Engineer: The starting design is an antibody Fv against a LysR substrate-binding domain-containing protein from Rhodobacterales.

Target: MSVEKVIDISISSNFHEFIPSAILRLQYIFPNIKIEVTAEGLTAFGTLEADVPKFEREVIYQIYREKIFHETLPLRQSLYQMLAL

Starting design: VH: QVQLQQSGPGLVKPSQTLSLTCGISGDSVSDPYVTWNWLRQSPSRGLEWLGRTKVGIIEGNDYAVSMKSRITINPDTSRNQFSLQLNSVTPEDTAVYYCARRAYSLDDDDEEYIDVWGRGTLVTVSS VL: QSVLTQPPSASGTPGQRVTISCSGSSSNIGSDGVNWYQQVPGKPPKLLIYYASKRASGVSDRFSGSKSGTSASLAISGLQSEDEADYYCEAQEGNGVYYVFGGGTKLTVL

The two are predicted to dock like this:
Amino acid sequence: MSVEKVIDISISSNFHEFIPSAILRLQYIFPNIKIEVTAEGLTAFGTLEADVPKFEREVIYQIYREKIFHETLPLRQSLYQMLAL
Amino acid sequence: QVQLQQSGPGLVKPSQTLSLTCGISGDSVSDPYVTWNWLRQSPSRGLEWLGRTKVGIIEGNDYAVSMKSRITINPDTSRNQFSLQLNSVTPEDTAVYYCARRAYSLDDDDEEYIDVWGRGTLVTVSS
Amino acid sequence: QSVLTQPPSASGTPGQRVTISCSGSSSNIGSDGVNWYQQVPGKPPKLLIYYASKRASGVSDRFSGSKSGTSASLAISGLQSEDEADYYCEAQEGNGVYYVFGGGTKLTVL
């Protein structure tokens, strides 16, 4: 049984660009919560079935995953342009 | 291999600020998969967790409830170290102080544990 | 205030099995795992067991851990003189990011 919570997470500014895409996956993983972007990072609302540290670790993982995806984007765009020819 | 090197004075007068520094080799203070912790140990209270700093992706500090009003932990990315400041000390703050790295494993239900300890610094609070 | 309770001492003779208990509550041991640390005199603590029963790398299989309800136990089989040390349990407090320790158990090998 989860307790209704508001969880504010501060995220380093270097990673703010990855938050919106990470939220898409986080909301899929944690379907009973709402997650919104804030100036400092993000805020989660609702019931968490897992504890706060476990949610925080998943936030770290999903943001890092989006960073890796973004870093490989030039190669993937090159491949898509080649296929359009 | 990760190692932690503690430094700071061993004697502090009552009402002053205790300041310690922990240097990190073999890892970065900005490693997002660990947290950097301070603990202390005394005969009367045993081992106590004081707080931690989170750096890298999530940023912030978590402090023991009993310490919140007096404690500050700061990372220093340029020197690859983190520090402890404990204000308004009394003889009750005499202890061996440890810095530590807390890691976790995704495969074990995200359980956290301290995997690297500093050697400890005895700090005596006395007139 | 200690949230986790350990016996202050334990003893055994070489070759015996000894257990060290750690009692907590539903907000710590009851909802999370338990870590165990060994502290040999003059040295910092060293991780033995995490997540109640997993051995840290390089730790002898003579050390084992278990958890039931709000209590945890560290067992040491085939007791050796080198096992004489202080042993601490640690747990995460409930929904927070706080960590609490037991008072420690001094193990004497007779």

How does it sit?

Analyst: All structures and binding effects here are computed, not measured. With each chain numbered sequentially, heavy-chain Ile57 and Glu59 in CDR-H2 pair backbones with target Ser12 and Ser10. Ile57 also nestles against target Phe15, Ile60, Ile63 and Tyr64, while heavy-chain Ile58 meets target Ile9, Glu56, Val59 and Ile60. Along the target helix, heavy-chain Tyr33 rests on Ile60, and heavy-chain Tyr104 and Glu112 on Arg57.

Engineer: Is heavy-chain Gly56→Asn predicted to bind more strongly?

Analyst: No, it is predicted to bind far more weakly. The glycine grazes target Ser12 and Phe15, and the candidate has no reliable pose. Perhaps a side chain here distorts the loop.

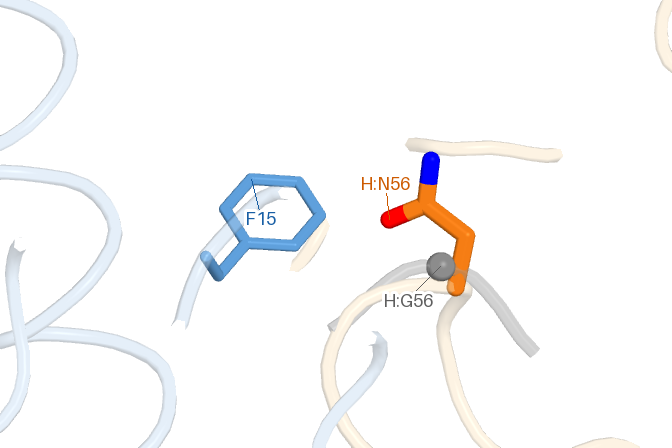
Heavy-chain Gly56→Asn beside target Phe15, with the old residue gray, the new orange and the target blue. These views use one predicted model apiece and draw its polar contacts as dashes; a bond that most other predictions lack is treated as absent in the text.

Engineer: Are heavy-chain Gly56→Ala and Tyr104→Arg with light-chain Asp32→Asn and Val97→Ile bad news?

Analyst: Yes, very bad for predicted binding, with no trustworthy placement. The glycine is replaced again, and the new arginine may repel target Arg57, where the tyrosine rests. Neither effect is isolated.

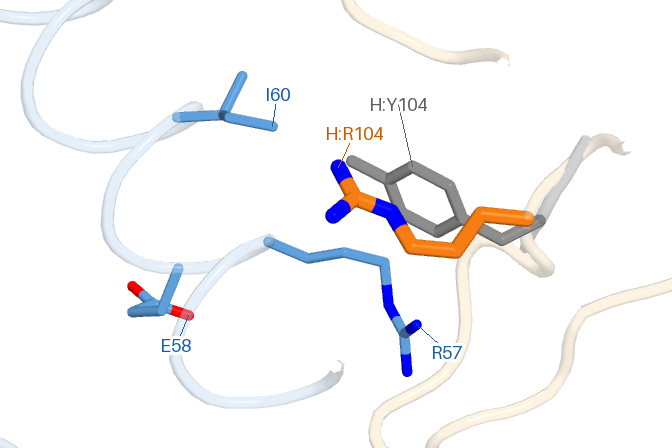
Heavy-chain Tyr104→Arg overlaid on the reference pose, near target Arg57, Glu58 and Ile60.

Engineer: What happens with heavy-chain Tyr33→Trp, Ile57→Gly and Glu59→Tyr plus light-chain Asp32→Glu?

Analyst: Predicted binding falls sharply, leaving the pose uncertain. Glycine removes the side chain filling the hydrophobic patch around target Phe15, one plausible cause among these mutations.

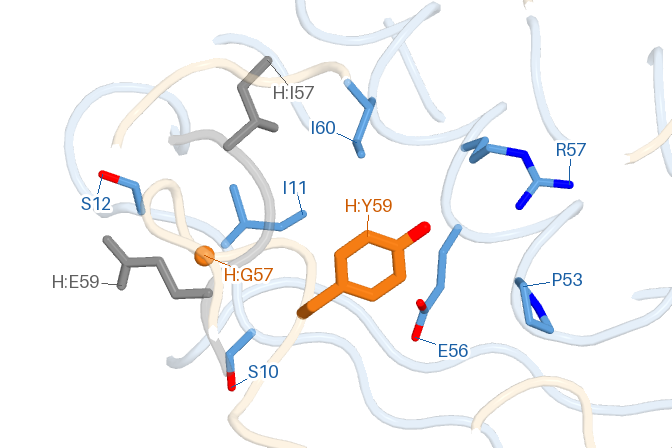
Heavy-chain Ile57→Gly and Glu59→Tyr overlaid on the reference pose, near target Ser10, Ser12 and Ile60.

Engineer: True or false: heavy-chain Tyr33→Met, Ile57→Trp, Asp110→Tyr and Glu111→Gln change binding very little.

Analyst: False; modelled binding deteriorates greatly, and no dependable pose emerges. Tryptophan is hydrophobic but may be too bulky for the isoleucine's site, though the other mutations could contribute.

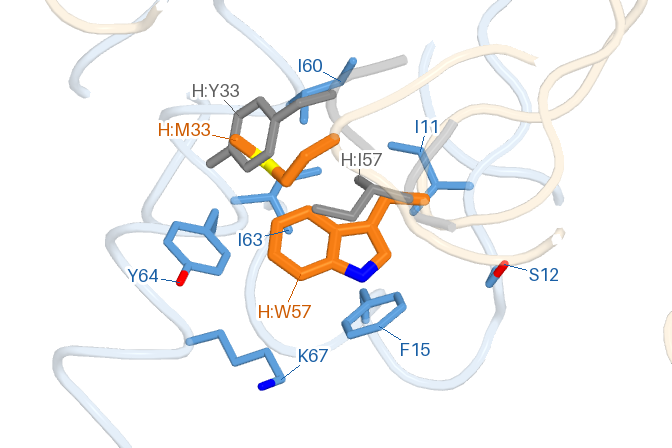
Heavy-chain Ile57→Trp and Tyr33→Met near target Phe15, Ile60, Ile63 and Tyr64.

Engineer: Are heavy-chain Glu59→Val and Glu111→Tyr with light-chain Asn95→Ser and Gly96→Ser predicted to strengthen binding?

Analyst: Yes, predicted binding is stronger, and this candidate becomes the reference. Heavy-chain Val59 keeps the backbone bond to target Ser10, trading contacts with Ser12 for packing on Ser10 and Ile11; valine generally suits strand pairing. Light-chain Ser95 now meets target Asp51 and bonds to Val52's backbone, and heavy-chain Arg52 gains a salt bridge to target Glu56. No single mutation can take the credit.

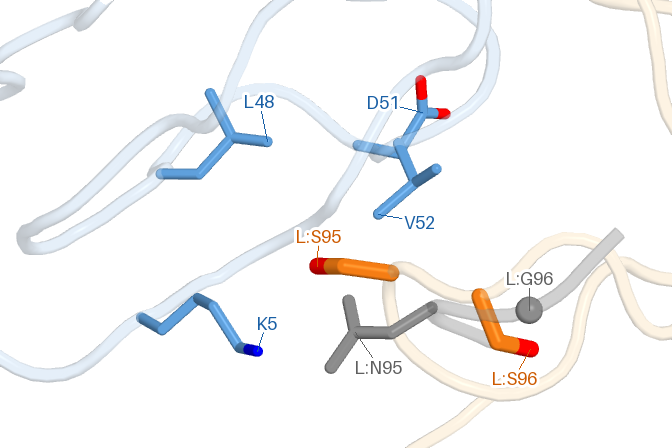
Light-chain Asn95→Ser and Gly96→Ser near target Asp51 and Val52.

Engineer: Is it bad news to combine heavy-chain Gly56→Leu and Glu112→Gln with light-chain Ser95→Ile and Val97→Ser?

Analyst: Yes, the prediction is much worse, with no settled pose. Besides replacing the glycine, this removes a charge paired with target Arg57 and alters residues touching target Asp51 through Pro53. Any of these could matter.

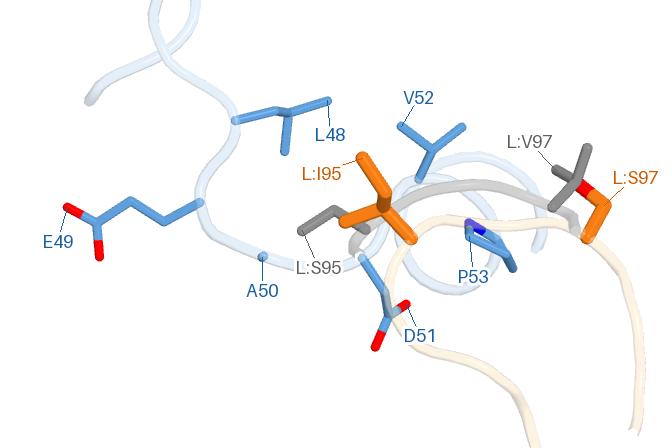
Light-chain Ser95→Ile and Val97→Ser near target Asp51, Val52 and Pro53.

Engineer: What happens to binding with heavy-chain Arg102→Ala?

Analyst: It is expected to go down. Neither residue touches the target consistently, but heavy-chain Glu112 loses its salt bridge to target Arg57, despite new contacts elsewhere. The arginine may help organize CDR-H3.

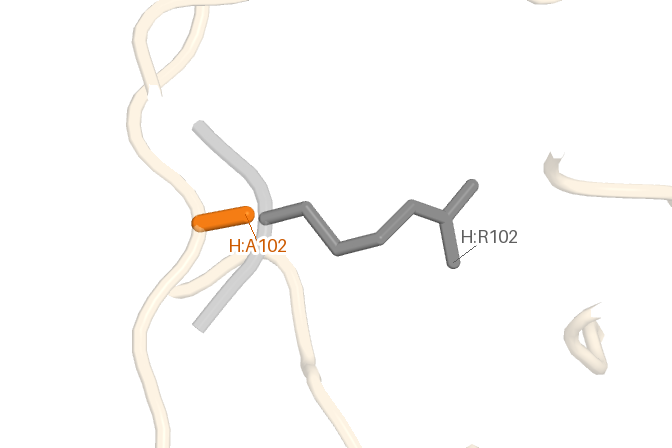
Heavy-chain Arg102→Ala, with no target residue close enough to draw.

Engineer: True or false: heavy-chain Ile57→Ser, Ile58→Thr and Tyr104→Arg with light-chain Tyr99→Gln make little difference.

Analyst: False; computed binding deteriorates severely, without a credible pose. Smaller, polar residues probably cover the target's hydrophobic patch poorly, and the added arginine may again repel target Arg57.

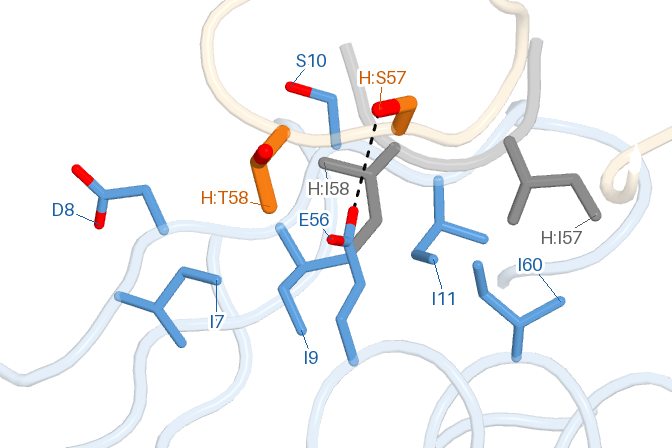
Heavy-chain Ile57→Ser and Ile58→Thr near target Ile9, Ile11 and Ile60.

Engineer: Should heavy-chain Ile57→Gln, Val59→Leu, Asp109→Trp and Asp110→Trp give stronger binding?

Analyst: No, far weaker binding is predicted, and the placement is unresolved. Glutamine puts a polar group at the hydrophobic patch, and replacing Asp109 removes the partner of target Lys54. Either may contribute.

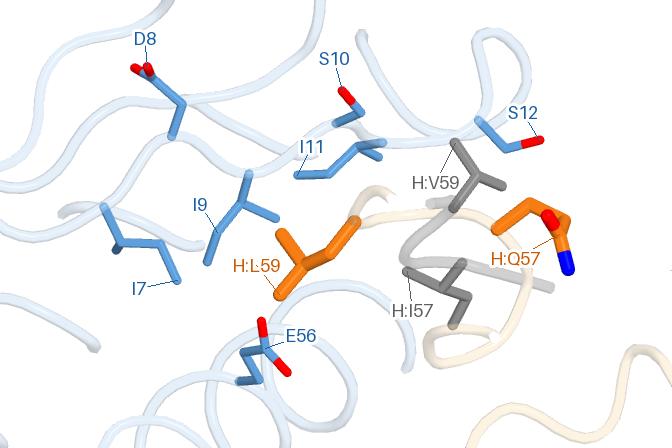
Heavy-chain Ile57→Gln and Val59→Leu overlaid on the reference pose, near target Ser10, Ile11 and Ser12.

Engineer: Is heavy-chain Ile58→Ser bad news?

Analyst: Yes, very bad for modelled binding. Serine hydrogen-bonds to target Glu56 and still touches Ile60, but abandons target Ile9 and Val59. The heavy-chain Arg52 salt bridge also disappears. A hydrogen bond apparently cannot replace this hydrophobic packing.

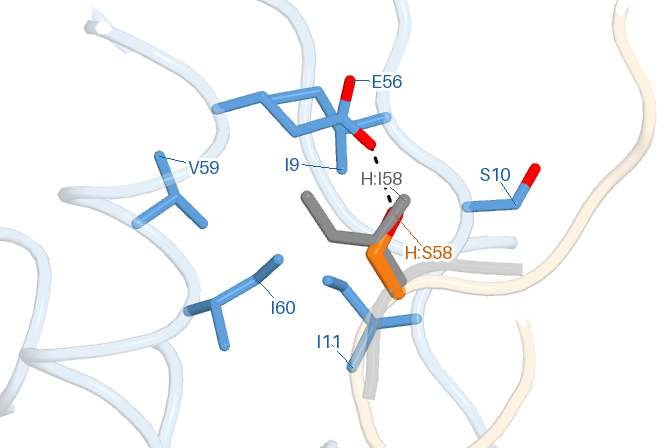
Heavy-chain Ile58→Ser near target Ile9, Glu56, Val59 and Ile60.

Engineer: What does heavy-chain Asp110→Pro do?

Analyst: Predicted binding goes up, making this the reference. Proline retains the backbone hydrogen bond to target Arg57 and adds packing against Arg57 and Tyr61; its ring may also steady the loop. The pose shifts, bringing heavy-chain Tyr33 and Leu106 onto target Tyr64, while heavy-chain Tyr104 replaces Tyr33 and Ile57 against target Ile60.

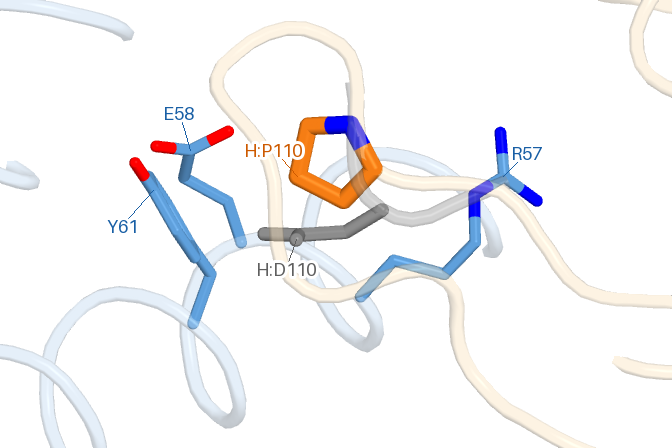
Heavy-chain Asp110→Pro near target Arg57, Glu58 and Tyr61, with the old binder overlaid on the new pose.

Engineer: True or false: heavy-chain Gly56→Leu and Asp108→Met with light-chain Gln92→Tyr and Ser96→Trp leave binding nearly unchanged.

Analyst: False; predicted binding drops steeply. Leucine reaches target Ile60 but loses the glycine's backbone bond to Ser12. Tyrosine stays on target Pro53 but loses the glutamine's hydrogen bond to Arg57. The added bulk seems a poor trade for those bonds.

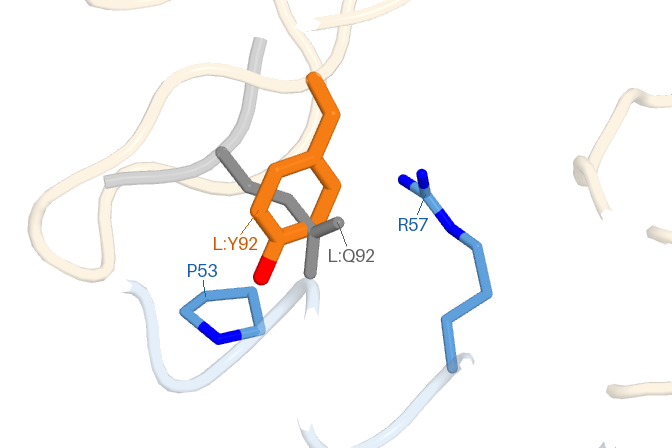
Light-chain Gln92→Tyr near target Pro53 and Arg57.

Engineer: Is heavy-chain Asp108→Tyr predicted to bind more strongly?

Analyst: No, the prediction is comparable, so the reference stands. Both residues only brush target Tyr61, and the ring adds just a glancing contact with Glu58.

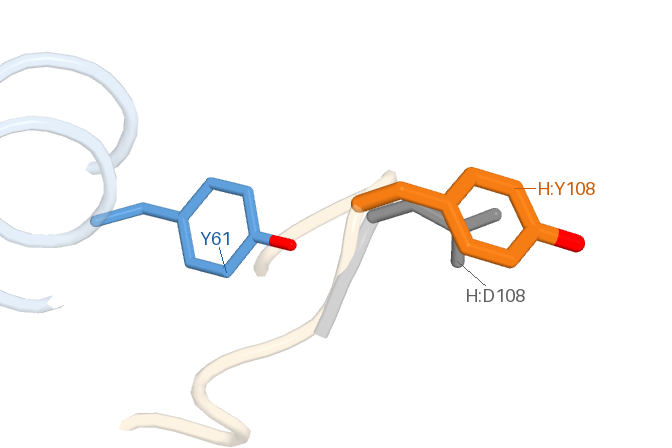
Heavy-chain Asp108→Tyr near target Tyr61.

Engineer: Are heavy-chain Tyr33→Ala and Gly56→Tyr with light-chain Ser31→Gly and Asp32→Ser bad news?

Analyst: Yes, computed binding is much weaker, and the pose moves. The new tyrosine reaches target Phe15 but forfeits the bond to Ser12. Alanine leaves target Tyr64, and the light-chain mutations lose hydrogen bonds to target Ala50 and Lys54 and a salt bridge to Arg57. The blame cannot be apportioned.

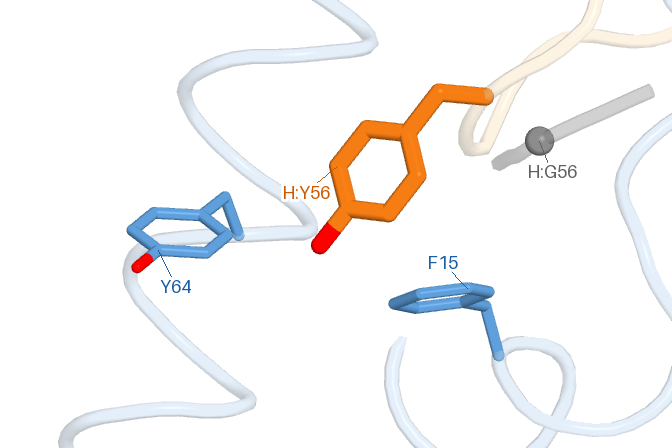
Heavy-chain Gly56→Tyr near target Phe15 and Tyr64.

Engineer: What happens with heavy-chain Leu106→Gly?

Analyst: Binding is expected to fall a long way. Leucine lies against target Tyr64, whereas glycine holds no contact. Heavy-chain Pro110 and Glu112 also lose interactions with target Arg57, suggesting that the leucine helps seat the whole loop.

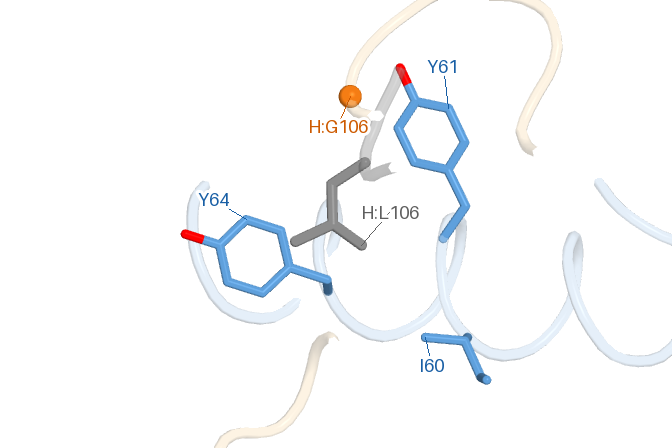
Heavy-chain Leu106→Gly near target Ile60, Tyr61 and Tyr64.

Engineer: True or false: compared with the reference, heavy-chain Asp107→Asn changes binding very little.

Analyst: True, according to the prediction, and the mutation is not kept. Either residue merely skims target Tyr61, so the charge seems dispensable.

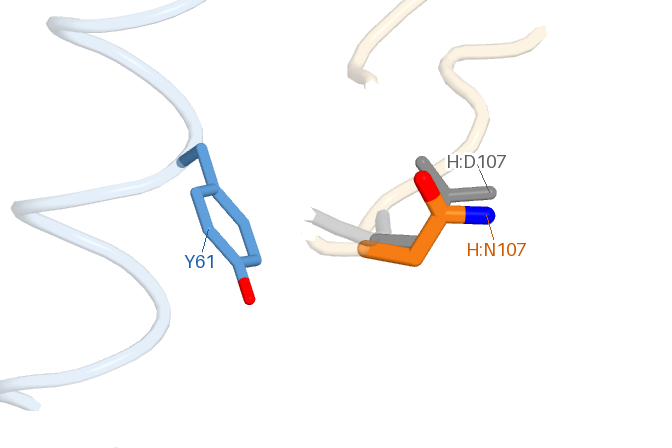
Heavy-chain Asp107→Asn near target Tyr61.

Engineer: Are heavy-chain Val59→Asp, Asp108→Val and Tyr111→Glu with light-chain Asp32→Tyr predicted to strengthen binding?

Analyst: No, they are predicted to weaken it greatly. Heavy-chain Asp59 keeps the backbone pairing with target Ser10, but the pose shifts. Target Arg57 loses its packing with heavy-chain Tyr111 and its salt bridge with light-chain Asp32, which may explain the decline.

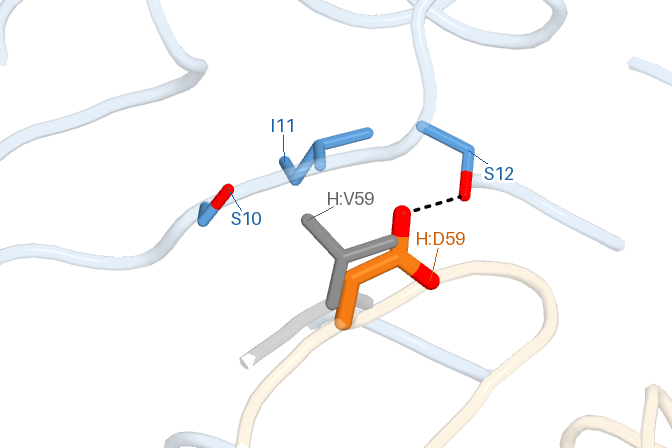
Heavy-chain Val59→Asp near target Ser10, Ile11 and Ser12.

Engineer: Which design is best overall?

Analyst: The one carrying heavy-chain Glu59→Val, Asp110→Pro and Glu111→Tyr with light-chain Asn95→Ser and Gly96→Ser. It is predicted to bind far better than the start, with a confidently modelled interface.

Final design: VH: QVQLQQSGPGLVKPSQTLSLTCGISGDSVSDPYVTWNWLRQSPSRGLEWLGRTKVGIIVGNDYAVSMKSRITINPDTSRNQFSLQLNSVTPEDTAVYYCARRAYSLDDDPYEYIDVWGRGTLVTVSS VL: QSVLTQPPSASGTPGQRVTISCSGSSSNIGSDGVNWYQQVPGKPPKLLIYYASKRASGVSDRFSGSKSGTSASLAISGLQSEDEADYYCEAQEGSSVYYVFGGGTKLTVL

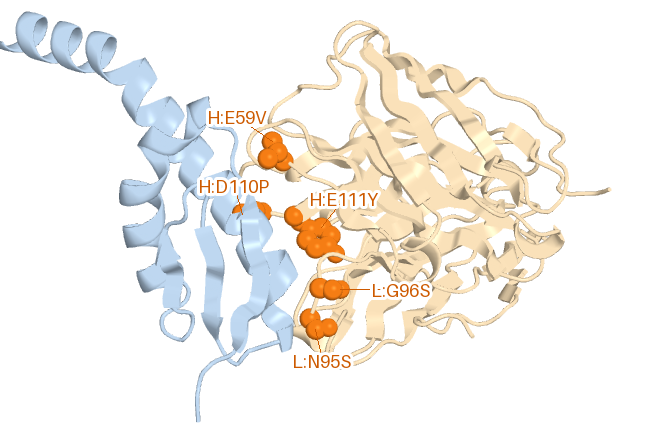
The final complex, with the target pale blue, the binder pale orange and side chains differing from the start as orange spheres.

Engineer: What does this target want from a binder?

Analyst: The predictions favor a heavy-chain CDR-H2 that pairs backbones with target Ser10 and Ser12: glycine at 56, isoleucines at 57 and 58 covering the hydrophobic patch around target Ile9 and Phe15, and valine as a suitable choice at 59.

Along the helix, they favor hydrophobic heavy-chain Leu106 on target Tyr64 and heavy-chain Pro110 against target Arg57 and Tyr61. In the best design, target Arg57 is surrounded by aromatic heavy-chain Tyr104 and Tyr111, acidic heavy-chain Glu112 and light-chain Asp32, and polar light-chain Gln92, though their individual contributions are not isolated.

Heavy-chain positions 107 and 108 appear to tolerate change. The predictions argue against adding a side chain at heavy-chain 56, making 57 or 58 small or polar, stripping Leu106 or the supporting Arg102, and removing the partners of target Arg57.